# Nanobody substitutions against a SiaC family protein

The target was a SiaC family regulatory phosphoprotein domain-containing protein from Cytophagales.

Target sequence: MLRPLHLERKPDTPAVKFDLNGTLSVAGRSLPENAESFYKPLIDWVDRYADTAEPAVTVLTIELEYFNSSSVKQILMILLKLEELHRKEGKEVQVIWSYNQDDELMEMKGREMESLIDLPFSMQAYSL

Starting nanobody, numbered sequentially: QVQLVESGGGLVQAGDSLRVSCAGSGFTFLLYLMGWFRQAPGKEREFVASILPAGTAYYADSVRGRFTISRDNAESMMYLQMNSLKPEDTAVYYCAAIRIGRKINVTGGGFDYWGQGTQVTVSS

Predicted starting complex, target first:
Amino acid sequence: MLRPLHLERKPDTPAVKFDLNGTLSVAGRSLPENAESFYKPLIDWVDRYADTAEPAVTVLTIELEYFNSSSVKQILMILLKLEELHRKEGKEVQVIWSYNQDDELMEMKGREMESLIDLPFSMQAYSL
Amino acid sequence: QVQLVESGGGLVQAGDSLRVSCAGSGFTFLLYLMGWFRQAPGKEREFVASILPAGTAYYADSVRGRFTISRDNAESMMYLQMNSLKPEDTAVYYCAAIRIGRKINVTGGGFDYWGQGTQVTVSS
Repeated sequence: MLRPLHLERKPDTPAVKFDLNGTLSVAGRSLPENAESFYKPLIDWVDRYADTAEPAVTVLTIELEYFNSSSVKQILMILLKLEELHRKEGKEVQVIWSYNQDDELMEMKGREMESLIDLPFSMQAYSL
Repeated sequence: QVQLVESGGGLVQAGDSLRVSCAGSGFTFLLYLMGWFRQAPGKEREFVASILPAGTAYYADSVRGRFTISRDNAESMMYLQMNSLKPEDTAVYYCAAIRIGRKINVTGGGFDYWGQGTQVTVSS
């Protein structure tokens, strides 16, 4: 039985809150020493969720202050699993990419992710 | 048809707390940015607070630290907990919603849907 996945935020790894009601979030900084190891449980969770999801709508919020290059592939794999869910009849996925309004690089990274997948992105700029 | 119905307004004394609620119907609540605005007599409607689907909240400077916005996506409800109320908080409070699109303006006036409002009166 799939259960919610909650990981607390640490200095170099993000907070994760994946709930069965369709509310998913990743927030903080992503600088894991081994990105594959950190993200494997998240990717496995999303794969099972996409297979068995009961809610019609899923919203993933990504609010990363920073993520290193090794995290890029892992984040993309999460998005690709949600793209599979988005294509199912009666299912919809929305991504919210939240970034500091002064961080042009993080904005560009969000646009790049959007260009690589077929999911609707909402770009949300915040101020500190 | 998108419908937003506020409730919970009333008359309270300065320093009191009050919780207002907004019930949404006719739309998929999880796909919407939800917000509270207020309008005092003779003034323009102003932003109070907004909340994204995952719960990230934004506040006007005048209410930060005193007001807390929340949402219950399963019940399609949004709330505004107002603590340490002041006479200057007296206003009609409006629930507002906009479907999340390519860009999100969390503090702007671009909301598409509005409730009828609920009166909050804070006496000194």

All structures and outcomes here were predicted computationally, and none was tested experimentally.

## 1. R99->F

Binder R99, in CDR3, formed a salt bridge with target E92. With phenylalanine there, the mutant scored below the starting design, which remained the template. It could not be placed confidently, plausibly because a neutral ring cannot replace the charge pair.

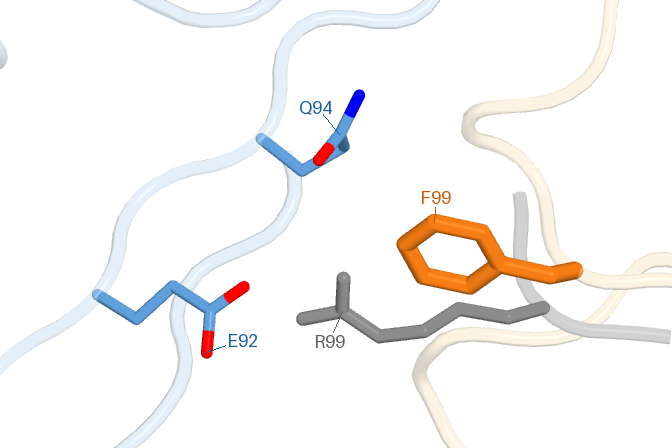
R99->F near target E92 and Q94, with the old side chain gray, the new one orange and target residues blue. Dashes in these pictures mark polar contacts in a single prediction; only those that persist from model to model count as bonds in the text.

## 2. A54->Y

Tyrosine replaced CDR2 residue A54, which grazed target T23, S25 and T61. Computed binding went down, and alanine stayed. No reliable pose emerged; the ring may have been too large for the space.

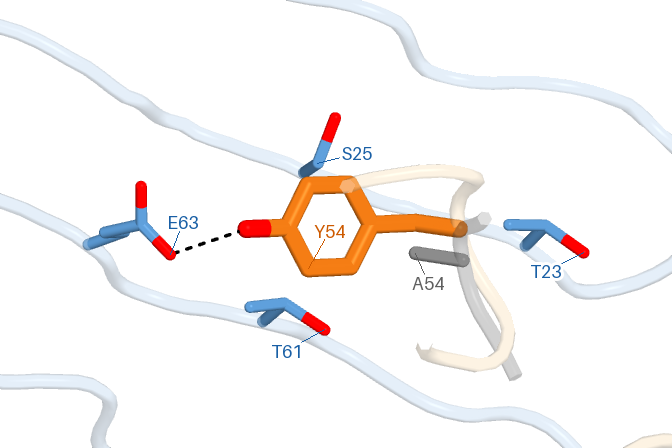
A54->Y beside target T23, S25, T61 and E63.

## 3. Y58->F

This substitution removed the hydroxyl from CDR2 residue Y58, which lightly touched target S98 and Y126. The mutant scored above the template and replaced it. The binder shifted, with F58 brushing target Q124 and binder L30 meeting target G22. These sparse contacts did not clearly explain the gain.

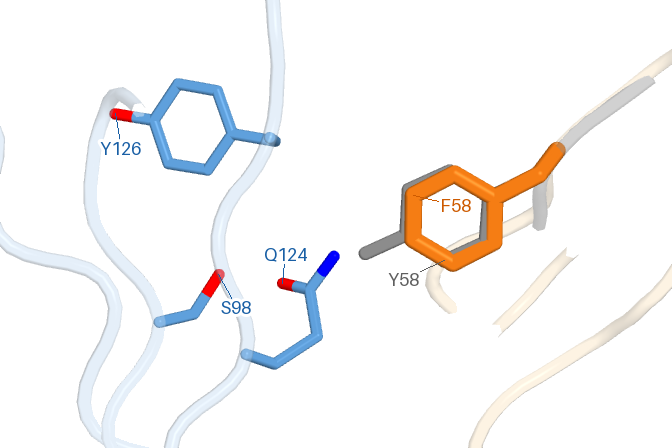
Y58->F with target S98, Q124 and Y126.

## 4. L33->F, A54->N and I104->Y

L33 in CDR1 had no steady partner, and A54 in CDR2 skimmed target T23, S25 and T61. I104 in CDR3 lay against target I96, S122 and Q124, with a backbone hydrogen bond to M123. Together the substitutions were expected to help, and all three entered the template.

F33 packed against target I96 and Q124. N54 met target S25 and T61 and hydrogen-bonded to E63, while Y104 paired backbones with target M123 and A125. Binder F58, I100 and K103 gained contacts with target Y126, V59 and E107 respectively, though binder T28 left target V57 and binder L30 left target G22. Fuller coverage of the target's strands probably helped, but no single substitution could be credited.

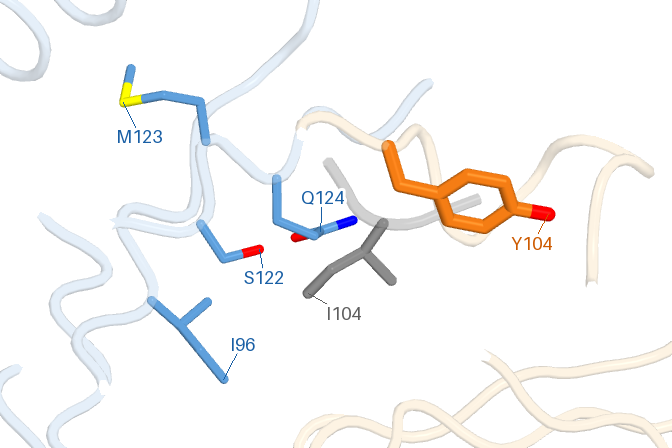
I104->Y with target I96, S122, M123 and Q124.

## 5. F58->P, R99->S and K103->M

Binder F58 rested on target Y126. In CDR3, R99 paired with target E92, while K103 paired with target E107, touched M123 and lay near the like-charged R111. Computed binding fell sharply, so the template stood.

P58 and S99 had no lasting contacts, and binder T56 lost its hydrogen bond to target E63. New backbone hydrogen bonds from binder M103 and V106 to target Q124 apparently could not offset losing both salt bridges and the aromatic packing.

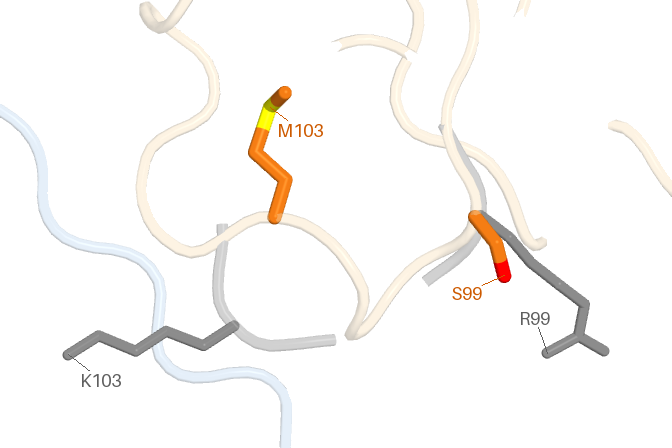
K103->M and R99->S, with the old binder laid onto the new pose and no target residue close enough to draw.

## 6. L52->F and V106->P

L52 in CDR2 and V106 in CDR3 both leaned on target Q124, and V106 shared a backbone hydrogen bond with target A125. Computed binding went up, making this mutant the template.

F52 spread across target T61, I96, S98 and Q124. P106, lacking a backbone NH, only grazed target Q124 and A125, and binder K103 lost its salt bridge. The ring's broad packing may have outweighed these losses, although neither substitution was tried alone.

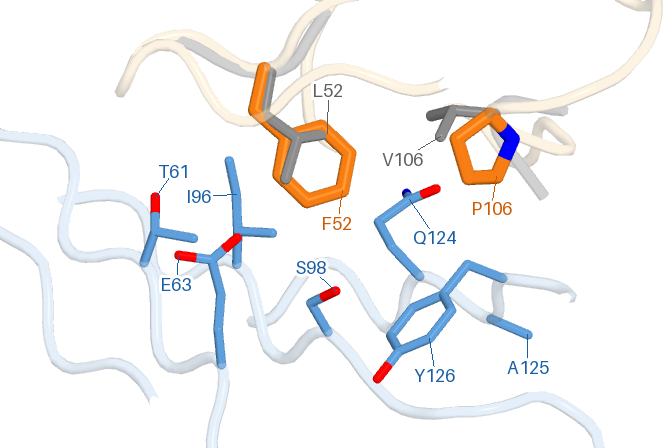
L52->F and V106->P with target T61, I96, S98, Q124 and A125.

## 7. F58->Y and I100->L

Binder F58 lay against target Y126, and I100 in CDR3 covered target V59, Q94 and I96. The mutant scored far below the template and was dropped.

L100 kept the same partners. Y58 added hydrogen bonds to target E63 and S98, but binder N54 and T56 lost theirs to E63. The restored hydroxyl may have displaced better partners, though leucine's different branching could also have mattered.

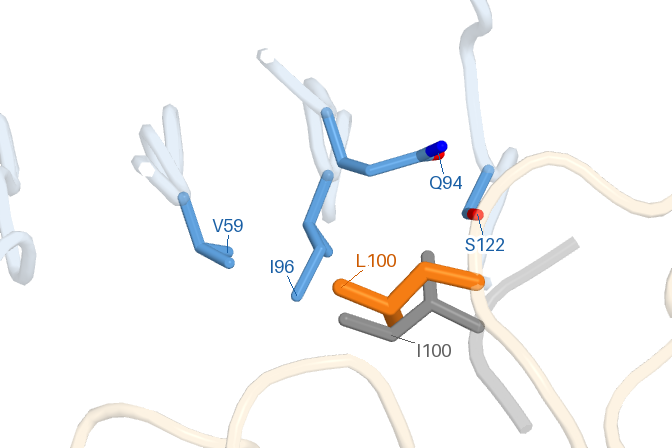
I100->L among target V59, Q94, I96 and S122.

## 8. F33->N, R99->H and T107->L

Binder F33 contacted target I96 and Q124, binder R99 paired with target E92, and T107 in CDR3 had no stable contact. The combination was expected to hurt badly and was not kept.

N33 and H99 made only faint contacts, while L107 reached target S127. Losing both the aromatic packing and the salt bridge was the likely cost, since histidine is shorter than arginine and mostly uncharged.

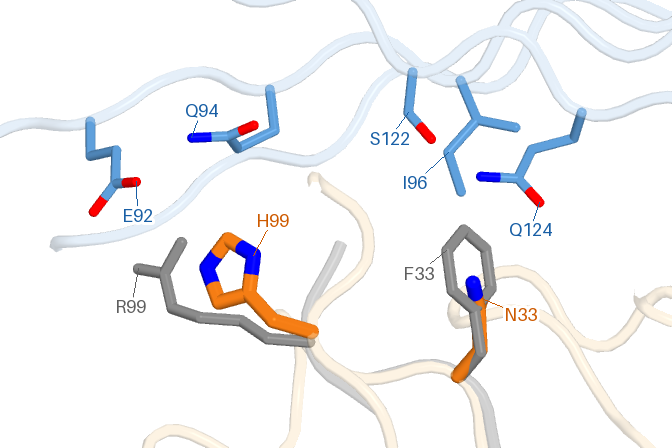
F33->N and R99->H with target E92, Q94, I96, S122 and Q124.

## 9. R102->E

This substitution reversed the charge of CDR3 residue R102, which had no consistent target partner. Computed binding was essentially unchanged, and the template kept arginine. E102 found no partner either, suggesting that charge mattered little here.

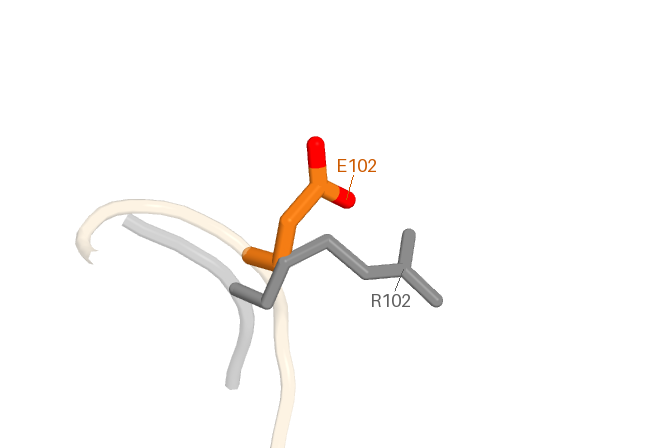
R102->E, with no target residue near enough to draw.

## 10. P53->L

P53 in CDR2 sat against target V59 and I96. Leucine sent computed binding steeply down, so proline stayed. The mutant's placement was uncertain. Proline's compact ring may have both fitted this hydrophobic patch and held the loop in shape.

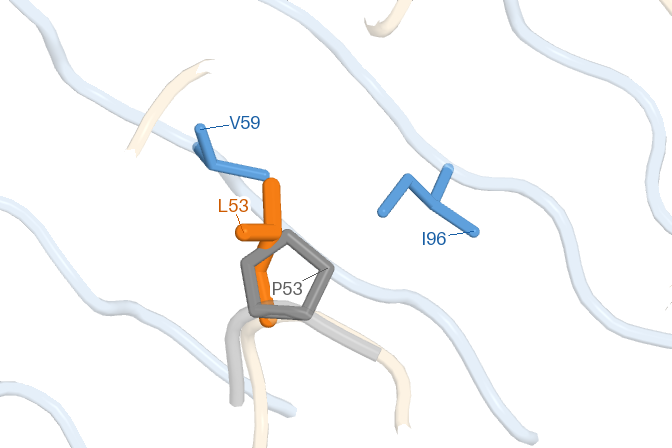
P53->L laid onto the template's pose, beside target V59 and I96.

## 11. T28->S and Y104->R

T28 in CDR1 just reached target V57, and binder Y104 packed against target Q124. Scoring far below the template, the mutant was discarded. It had no dependable pose. Trading an aromatic face for a flexible, charged chain was a plausible cause, but S28 could have contributed.

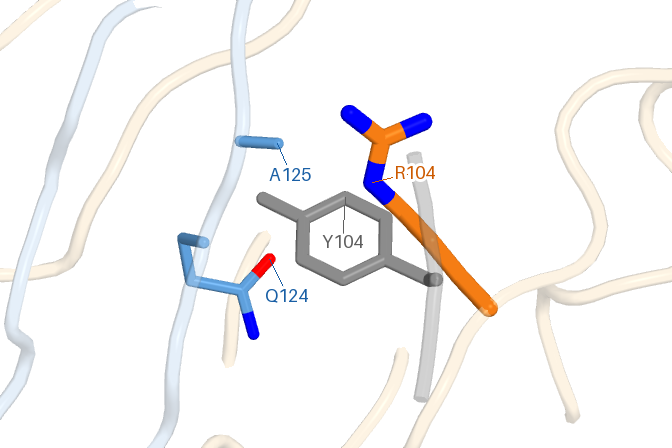
Y104->R laid onto the template's pose, near target Q124 and A125.

## 12. I100->L and T107->I

Binder I100 touched target V59, Q94 and I96, whereas binder T107 had no regular partner. Computed binding dropped heavily, and neither substitution was retained. No trustworthy pose was found. Sharing I100->L with mutant 7 suggested that isoleucine's shape mattered, though that substitution was never isolated.

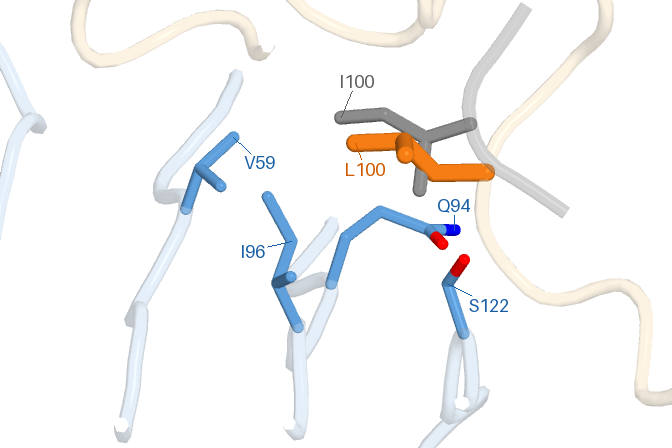
I100->L with target V59, Q94, I96 and S122.

## 13. F52->H

Histidine replaced binder F52, which spanned target T61, I96, S98 and Q124. This was expected to hurt greatly, and the template stood. The complex could not be modelled with confidence. A smaller, more polar ring probably suited the surface around target I96 less well.

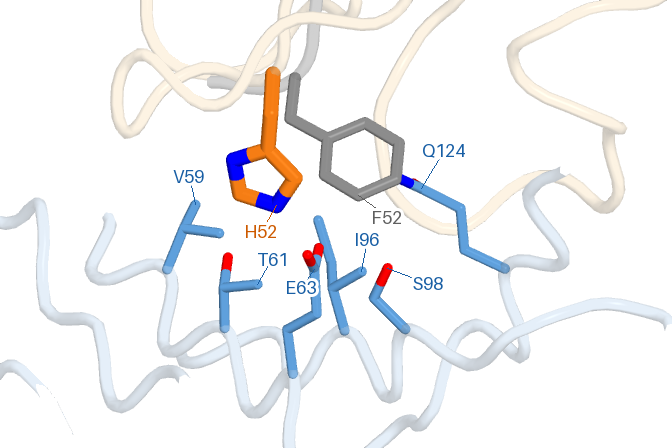
F52->H with target V59, T61, E63, I96, S98 and Q124.

## 14. F33->N

Binder F33, resting on target I96 and Q124, became asparagine, this time alone. The mutant scored far below the template and was set aside.

N33 hydrogen-bonded to target Q124 but no longer packed against I96, and binder F52 came away from target T61 and I96. The F33 ring therefore seemed to support F52 as well as covering the target, and its loss could have sufficed to explain mutant 8.

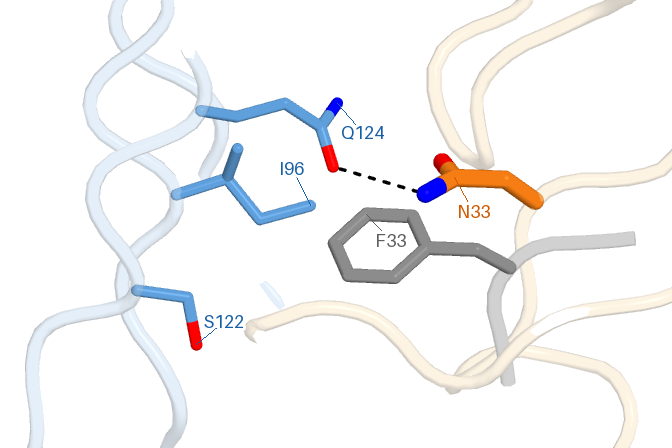
F33->N near target I96, S122 and Q124.

## 15. F52->Q

Glutamine replaced the binder's F52 ring over target T61, I96, S98 and Q124. Computed binding declined, and phenylalanine stayed. Q52 hydrogen-bonded to target S98, while binder N54 lost its bond to target E63. As with histidine, a polar side chain seemed a poor exchange for broad hydrophobic packing.

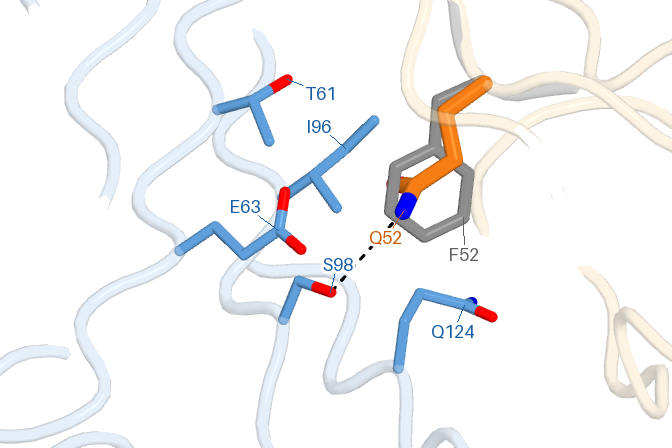
F52->Q with target T61, E63, I96, S98 and Q124.

## 16. Y104->F

Binder Y104, lying against target Q124, lost its hydroxyl. The mutant scored about level with the template, which was retained. F104 kept the same contact, implying that the hydroxyl was dispensable.

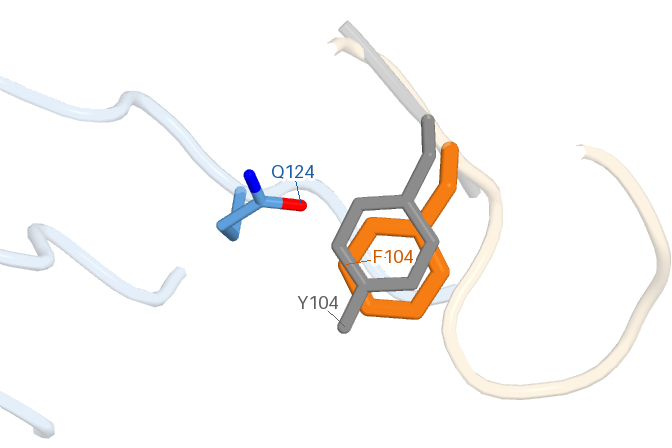
Y104->F beside target Q124.

## 17. P53->F and P106->E

Binder P53 nestled against target V59 and I96, while binder P106 brushed target Q124 and A125. The pair was expected to hurt severely and was rejected. No convincing pose resulted. As in mutant 10, a larger, less constrained residue 53 may have disrupted CDR2, although the part played by E106 was unresolved.

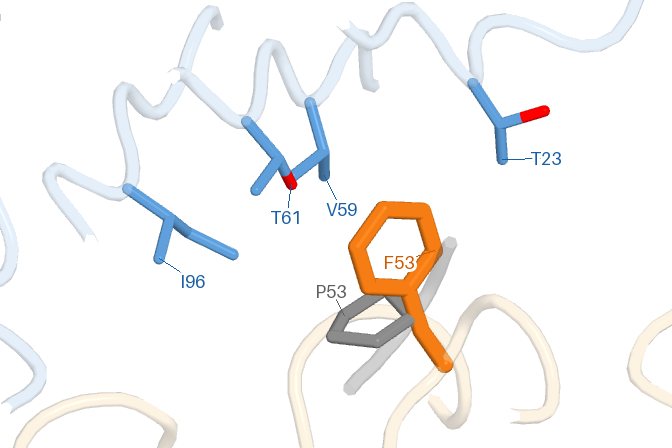
P53->F with target T23, V59, T61 and I96.

## 18. T56->Q and Y104->L

T56 in CDR2 touched and hydrogen-bonded to target E63, and binder Y104 rested on target Q124. Computed binding went far down, leaving the template unchanged. The new contacts could not be assigned reliably. Glutamine may have been too long for the hydrogen bond, or leucine a poor stand-in for a flat ring.

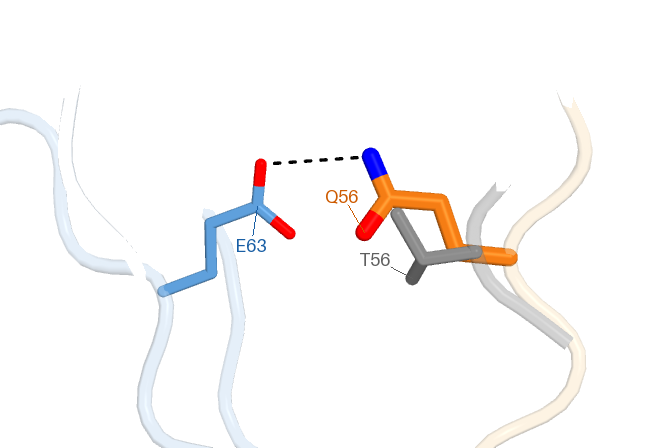
T56->Q beside target E63.

## Final design and what the predictions favored

Mutant 6 was the best design and scored far above the start. It carried L33->F, L52->F, A54->N, Y58->F, I104->Y and V106->P.

Final sequence: QVQLVESGGGLVQAGDSLRVSCAGSGFTFLLYFMGWFRQAPGKEREFVASIFPNGTAFYADSVRGRFTISRDNAESMMYLQMNSLKPEDTAVYYCAAIRIGRKYNPTGGGFDYWGQGTQVTVSS

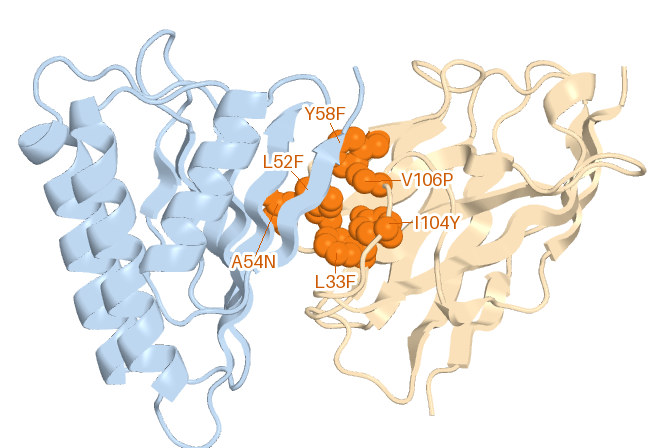
The final complex, with the target pale blue, the binder pale orange and side chains that differ from the start as orange spheres.

The predictions favored hydrophobic cover across the target's strands, especially around I96 and Q124. Single substitutions supported phenylalanine at binder positions 33, 52 and 58, and proline at 53. Evidence for isoleucine at 100 and an aromatic ring at 104 was less direct, with tyrosine and phenylalanine comparable at the latter. Binder L30 and L31 covered target V57 but were never varied.

Around this core, the favored design met the target's acidic residues with suitable partners: binder R99 for target E92, and the short, polar binder N54 and T56 for target E63. Charge reversal was tolerated at binder position 102, which made no steady contact. The predictions argued against removing the positive charge at binder position 99, placing bulky side chains at 53 or 54, or making 33 or 52 polar, even when that added a hydrogen bond.